The binder covers a patch of a MoaD/ThiS family protein from Desulfobacterales, made up of a helical face with exposed hydrophobic side chains and the loops beside it. The structures and the effects on binding described here all come from computation, not experiment.

Target sequence: MSITVKTYLTMRQVMDNRAVFDVEFDRISIKNLLVELTLMFGPEFKSMVFEENTLNIGPHVRILVNGKHYGTLPDQLNTILTSDDEIGLFPPIAGG

Starting nanobody: QVQLQESGGGLVQPGGSLRLSCIASGRTSDIIIMGWFRQVPGKERTFVSGIWWDDGSAYYVNSVKGRFTISRDRAKNTVYLQMNSLKPEDTAVYYCAALNRYTLNRYWGQGTQVTVSS

Computed backbone of the complex, before any changes:
């Protein structure tokens, strides 16, 4: 049982060039999943997703849960993901 | 900074057990999650298991579920990996990792060799 992670654009470059992969968690919040992914993929993933030296999601980072932006969900980053859920990760839109 | 020291590796026959330990020192109050990775020569380090420091919630890759158990002792700043029903494909150098709760910087130990061979 697993959560499906989809990576878009340059996000896959910091996630071992994998466009789709499964993570084997039974229950995990969006925020905690991002922390686990930071453990797994390291500082390049961290710098794409989080504001420097914080746990705040950086500006223009898009996270979709089953196709819906996490900010539209009642629990936002605290939304619990379970098996059969899909999370899509987009890098921040670069201004430069 | 956090320093990590692994121990407990060794040679074991298939079906056997080992328990790895990783002691954290330095700014250990800053740890949010600790985990174990493993690396076969010529390949990248891969995630094995992680544990949330505060509540003990544990996560495993599918290939080790039911065989490996991660745990921690916060008073001793130590994370453990109990490895049961070991298989030859579990042979690797096992690395402890920790993530800082404020910066999300990742720190590594030196690694400990686990060899499963008949």
């Amino acid at each position: 049982m697993s959560i499906t992670v989809k990576t878009y654009l340059t996000m896959r470059q910091v996630m071992d060039n994998r466009a789709v992969f499964d993570v084997e968690f039974d229950r995990i919040s969006i925020k905690n999943l991002l922390v686990e992914l930071t453990l797994m993929f390291g500082p390049e993933f961290k710098s794409m997703v989080f504001e420097e030296n914080t746990l705040n999601i950086g500006p223009h980072v898009r996270i979709l849960v089953n196709g819906k932006h996490y900010g539209t969900l009642p629990d936002q980053l605290n939304t619990i993901l379970t098996s059969d859920d899909e999370i899509g990760l987009f890098p921040p839109i670069a201004g430069g | 900074q956090v320093q990590l020291q692994e121990s407990g590796g060794g040679l074991v026959q298939p079906g056997g057990s080992l328990r790895l330990s990783c002691i954290a020192s330095g700014r250990t109050s800053d740890i949010i999650i600790m985990g174990w990775f493993r690396q076969v020569p010529g390949k990248e380090r891969t995630f094995v298991s992680g544990i949330w420091w505060d509540d003990g919630s544990a996560y495993y890759v599918n290939s080790v579920k039911g065989r490996f158990t991660i745990s921690r002792d916060r008073a001793k700043n130590t994370v453990y990996l109990q490895m049961n029903s070991l298989k030859p494909e579990d042979t690797a150098v096992y690395y402890c990792a920790a993530l800082n709760r404020y910066t999300l910087n990742r720190y590594w130990g030196q690694g400990t060799q686990v060899t499963v061979s008949s």

Numbering runs sequentially along each chain, without an antibody scheme. At the start, the nanobody's CDR1, CDR2 and framework residues F37 and F47 cover the target's helical stretch from N32 to M40, while CDR3 reaches on to target K46, F50 and L55. Every edit is to the nanobody, and each variant is made from and compared with the reference, the best design so far.

## Variant 1: L99G, T103L

In CDR3, L99 rests against target V35, T38 and L39, and T103 makes a backbone hydrogen bond to target K46. Replacing them with glycine and leucine brings a large predicted loss, with no reliable binding pose. Glycine probably leaves a hydrophobic gap over the helix, although the two edits cannot be separated.

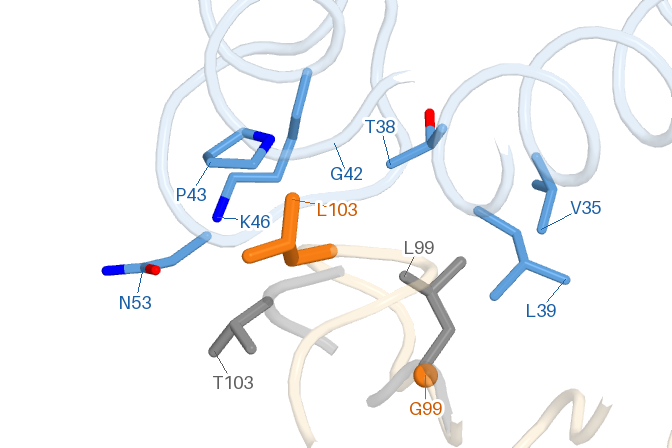
L99G and T103L are overlaid on the reference pose near target V35, T38, L39 and K46, with old side chains gray, new ones orange and target residues blue. Here and below, any dashes link polar atoms that lie close in one sampled model; the text follows the consensus of the predictions, so the two can differ.

## Variant 2: I33L

CDR1 residue I33 lies against target E36 and L39. With leucine here, the design is expected to be a stronger binder and becomes the reference. L33 keeps those partners and adds target V35. Moving the branch one carbon away from the backbone seems to fit the same hydrophobic volume better to the helix.

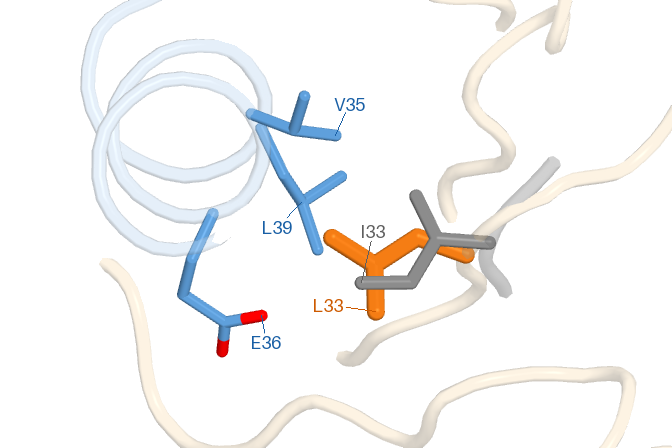
I33L is shown with target V35, E36 and L39.

## Variant 3: Y59S, L99Q, R106W

Y59 in CDR2 spans target V23, E24, F25, E36 and M40, while L99 covers the helix. R106 in CDR3 leans on target L39 and hydrogen-bonds to its backbone. This variant ranks far lower and has no dependable pose. Losing an aromatic ring, a hydrophobic side chain and arginine's donor group together could be too much, but no single edit can be blamed.

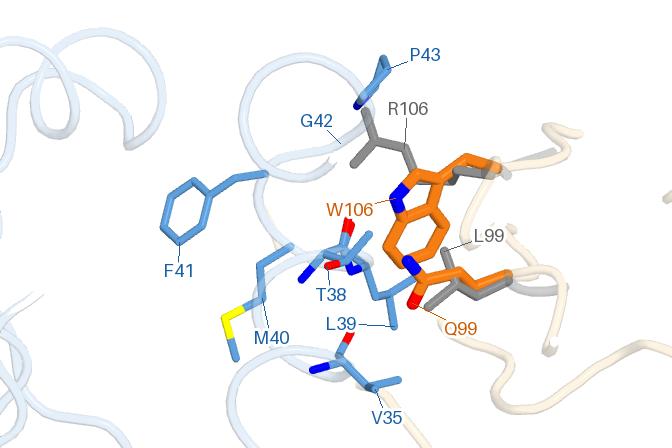
L99Q and R106W are overlaid on the reference pose near target V35 and T38 to P43.

## Variant 4: I32P, L99V

I32 in CDR1 touches target V35, which L99 also meets along with T38 and L39. The modelled interface deteriorates sharply, leaving the binder's placement uncertain. Proline may distort CDR1, and valine may be too short to fill leucine's place.

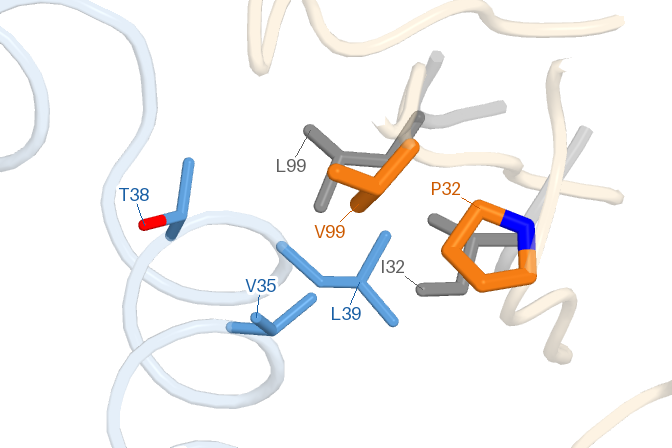
I32P and L99V are shown with target V35, T38 and L39.

## Variant 5: N105D

N105 in CDR3 hydrogen-bonds to target K46. Aspartate leaves predicted affinity about level, so the reference stands. D105 forms a salt bridge with the same lysine, and the added attraction may be offset by the cost of drawing charges out of water.

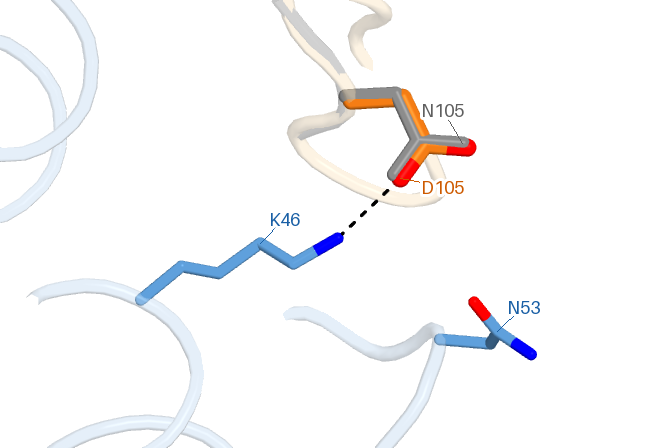
N105D is shown with target K46 and N53.

## Variant 6: G35Y

The nanobody's G35, at the end of CDR1, only grazes target L39. Tyrosine causes a large predicted loss, and no convincing complex emerges. The likely reason is crowding, since glycine's lack of a side chain lets the helix sit close.

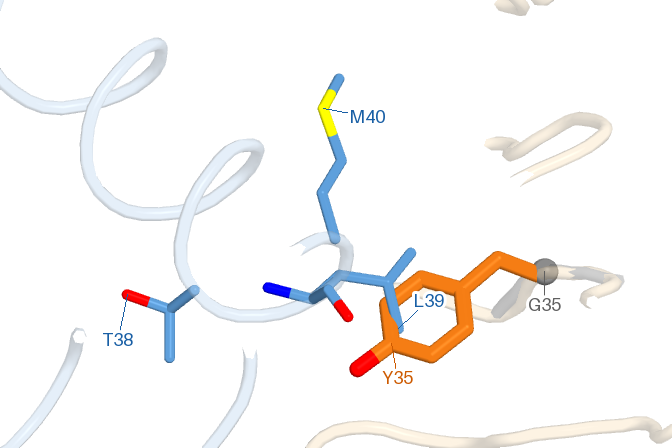
G35Y is overlaid on the reference pose near target T38, L39 and M40.

## Variant 7: L33A, D55S, N105D

L33 lies on target V35, E36 and L39, D55 in CDR2 has no lasting target contact, and N105 bonds to target K46. The combination ranks lower and is dropped. A33 only brushes target E36 and L39, S55 stays uninvolved, and D105 again forms its salt bridge. As N105D alone is neutral, lost packing at position 33 is the likeliest cause.

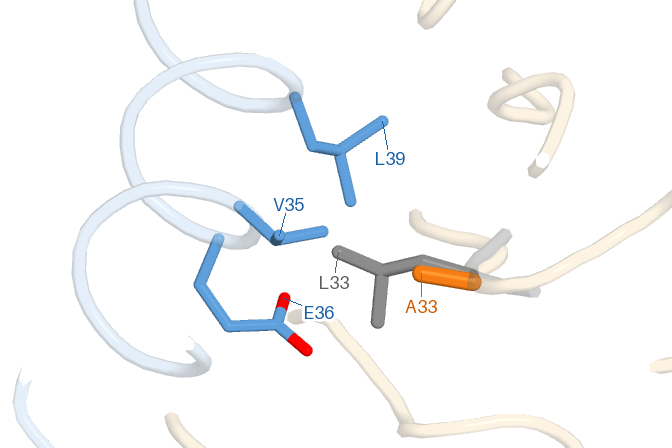
L33A is shown with target V35, E36 and L39.

## Variant 8: R106E

R106 sits against target L39 and donates a hydrogen bond to its backbone. With glutamate, predicted affinity falls steeply and the pose becomes unreliable. Carbonyl oxygens near the end of a helix suit a positive donor, whereas a carboxylate cannot donate that bond and is probably repelled.

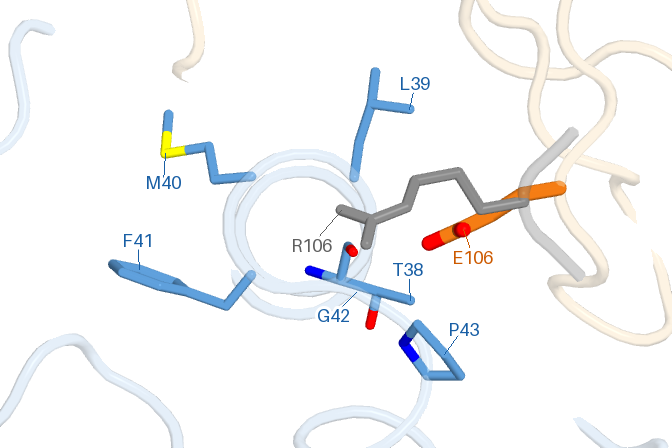
R106E is shown with target T38 to P43.

## Variant 9: Y59P, N105D

Y59 covers target V23 to F25, E36 and M40, and N105 bonds to target K46. The modelled interface improves, and both edits enter the reference. P59 touches target F25 and makes a backbone-to-backbone hydrogen bond with target D26, while D105 pairs with K46. Nanobody W52 gains packing against target E36, and Y60 against target F25. Nanobody I32 and L104 lose target V35, and K65 loses a salt bridge to target E24. Since N105D alone changes little, the gain probably reflects a resettling of the binder around the proline.

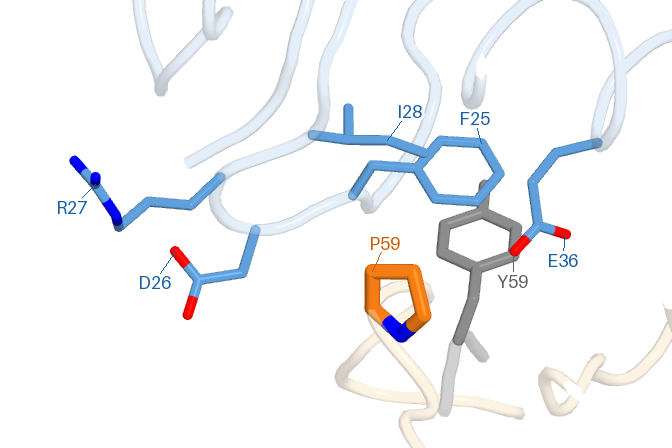
Y59P is shown in an overlay with target F25, D26, R27, I28 and E36.

## Variant 10: D55S, S57A, P59W

In CDR2, neither D55 nor S57 holds a target contact, while P59 meets target F25 and the D26 backbone. The result is a predicted gain, and all three edits are kept. W59 stretches across target F25, E36, L39 and M40, A57 skims F25, and S55 remains free. Nanobody I32 and K65 recover their contacts with target V35 and E24, while Y60 loses F25 and L99 loses V35. The broad indole covering hydrophobic surface is the most plausible explanation, though it is not tested alone.

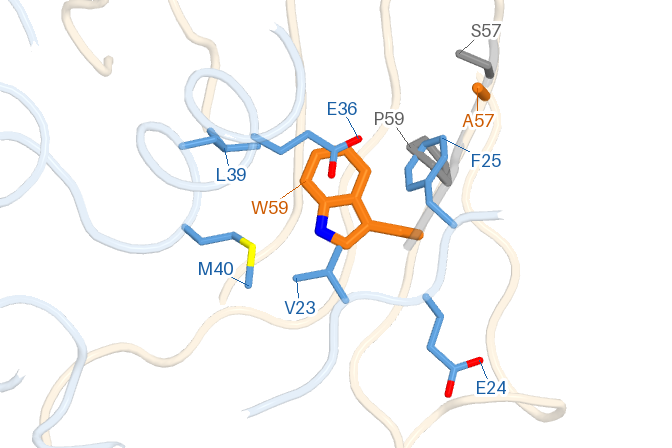
P59W and S57A are shown in an overlay with target V23 to F25, E36, L39 and M40.

## Variant 11: W52V

W52 in CDR2 lies over target N32, V35 and E36 and hydrogen-bonds to E36. The valine variant is expected to be a much weaker binder. V52 makes only glancing contact with target E36, suggesting that the site needs the indole's broad face, its NH donor, or both.

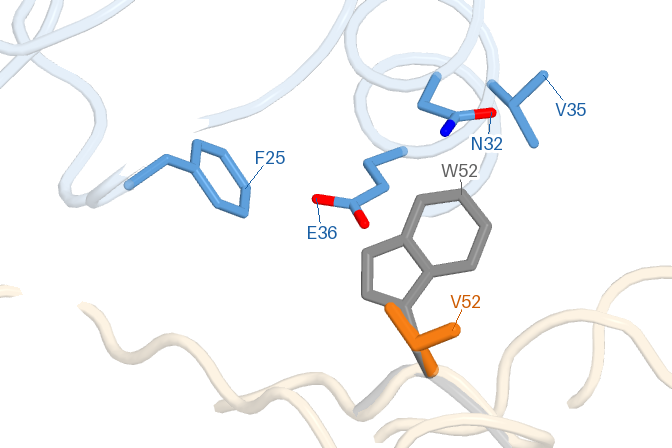
W52V is shown with target F25, N32, V35 and E36.

## Variant 12: L33G, G35N, W59V

L33 and W59 both cover target E36 and L39, with L33 also on V35 and W59 on F25 and M40. Nanobody G35 lightly meets target L39. The design ranks far lower and finds no settled pose. Stripping two hydrophobic contacts while filling the space at glycine offers several possible causes.

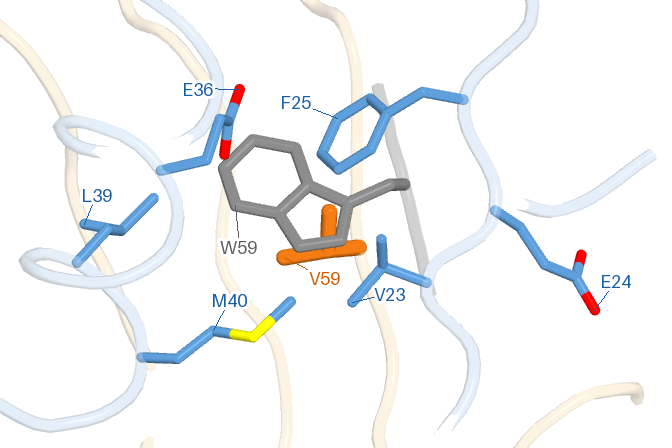
W59V is shown with target V23 to F25, E36, L39 and M40.

## Variant 13: L99Q, R106F

L99 now touches target T38 and L39, and R106 holds the L39 backbone. Predicted affinity falls a long way. Q99 retains only target L39, while F106 spreads over T38, L39, G42 and P43 without a hydrogen bond. Nanobody L104 gains target V35, but I32 loses it, F37 loses target M40, and E44 moves away from the like-charged target D16. The extra aromatic contact apparently cannot offset the missing bond, the polar residue at 99, or both.

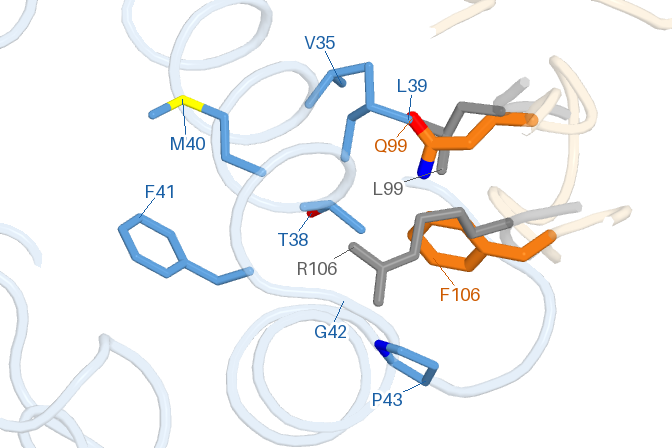
L99Q and R106F are shown with target V35 and T38 to P43.

## Variant 14: T103S

T103 makes a backbone hydrogen bond to target K46 and touches target N53. With serine, the ranking is essentially unchanged, and threonine stays. S103 keeps the backbone bond but loses N53, so the methyl group seems to contribute little.

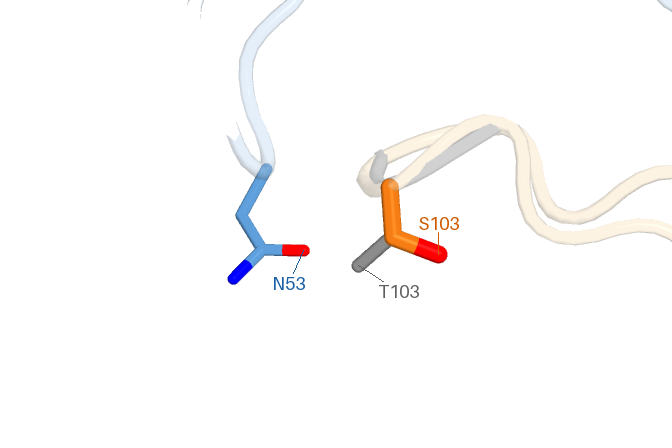
T103S is shown with target N53.

## Variant 15: M34L, G35E, R101Y

M34 and G35 in CDR1 make only faint contact with target L39, as does R101 in CDR3 with target L55. A large predicted loss follows, with no trustworthy pose. Glutamate would force bulk and charge against a hydrophobic residue, consistent with G35Y, but the other edits may contribute.

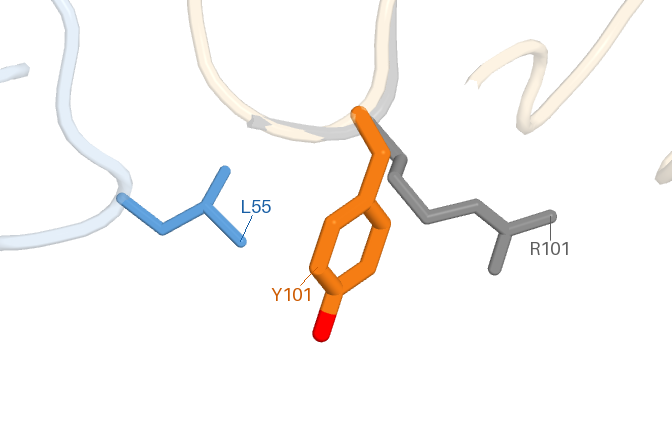
R101Y is overlaid on the reference pose near target L55.

## Variant 16: L33M, W59Y

L33 contacts target V35, E36 and L39, and W59 contacts target F25, E36, L39 and M40. This pair is expected to give a weaker binder and is not kept. M33 retains leucine's partners, while Y59 picks up target E24 and gives up L39. Nanobody L99 regains target V35, and R106 adds a hydrogen bond to the target M40 backbone. The smaller ring's reduced reach may explain the loss, as may methionine's flexibility.

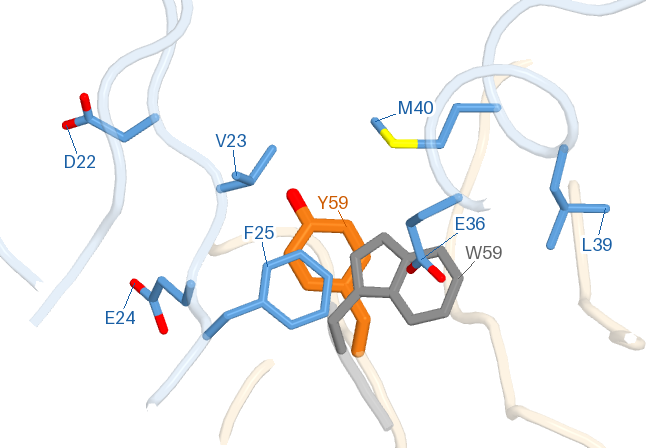
W59Y is shown with target D22 to F25, E36, L39 and M40.

## Variant 17: G35P, Y102F, L104P

Nanobody G35 grazes target L39. In CDR3, Y102 brushes target N53, T54 and L55, and L104 nestles among target T38, K46, F50 and L55. The modelled interface deteriorates severely, and no pose is well supported. Either proline could bend the backbone unfavorably, and L104P also shortens a well-embedded hydrophobic side chain.

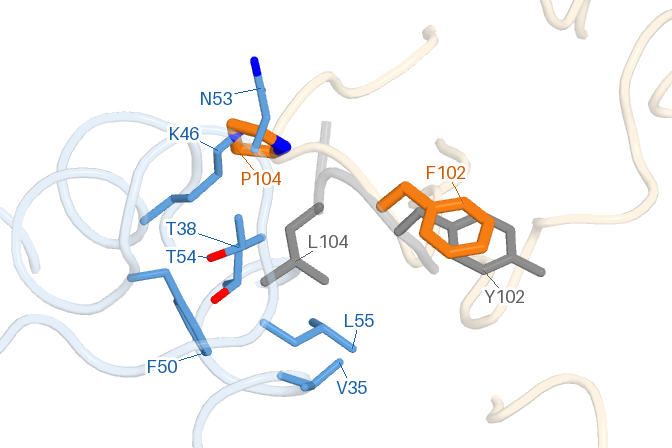
Y102F and L104P are overlaid on the reference pose near target T38, K46, F50 and N53 to L55.

## Variant 18: W59Y, T103D

W59 links target F25 with E36, L39 and M40, while T103 meets target K46 and N53. The variant ranks far lower. Y59 touches target F25 and E36 and hydrogen-bonds to E36, but loses L39 and M40. D103 keeps threonine's contacts, and L99 regains target V35. Reduced hydrophobic coverage fits both W59Y variants. The contacts do not fully explain the larger drop here, though a second negative charge near the nanobody's D105 may add a cost.

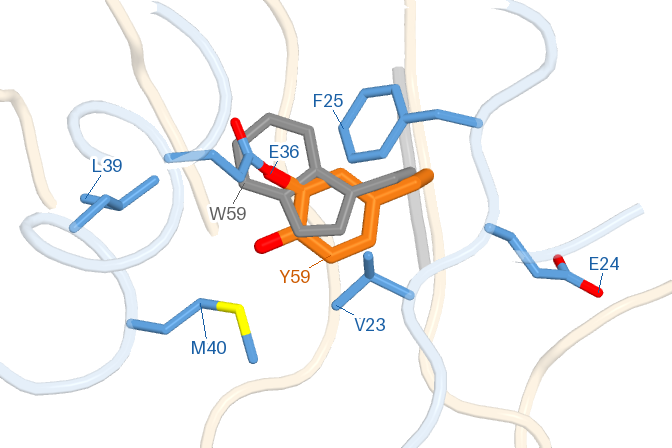
W59Y is shown with target V23 to F25, E36, L39 and M40.

## What the target wants

The best design is variant 10, which differs from the start by I33L, D55S, S57A, Y59W and N105D. It ranks far higher than the starting nanobody, and its predicted interface is confident.

Final sequence: QVQLQESGGGLVQPGGSLRLSCIASGRTSDIILMGWFRQVPGKERTFVSGIWWDSGAAWYVNSVKGRFTISRDRAKNTVYLQMNSLKPEDTAVYYCAALNRYTLDRYWGQGTQVTVSS

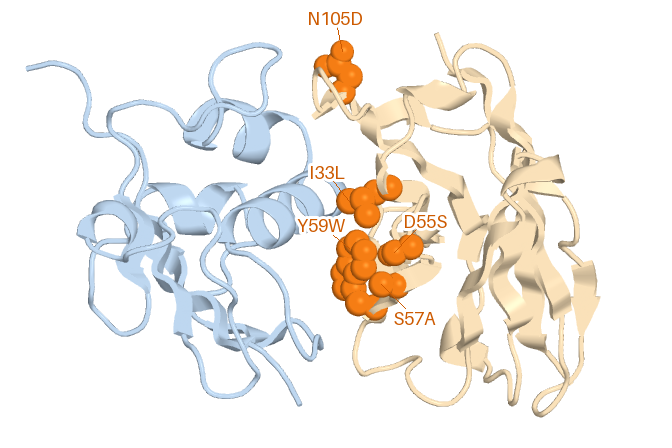
The final complex has the target in pale blue and the binder in pale orange, with side chains that differ from the start as orange spheres.

The predictions favor close hydrophobic coverage of target V35, T38, L39 and M40, extended to F25. On the nanobody, that means leucine at 33 and tryptophan at 52 and 59, supported by I32, F37 and F47. Proline at 59 offers another arrangement, so size is not the only consideration there. L99 and L104 also look worth keeping, though neither is edited alone.

Among polar contacts, the models favor hydrogen-bond donors facing target E36 and the L39 backbone, supplied by W52 and R106. Nanobody K65 adds a salt bridge to target E24. The region near target K46 is more tolerant, accepting threonine or serine at 103 and asparagine or aspartate at 105.

The clearest things to avoid, by these predictions, are bulk in place of the nanobody's G35, a small residue at 52 and a negative charge at 106. Combinations that shorten L33, or make L99 smaller or polar, also consistently rank lower.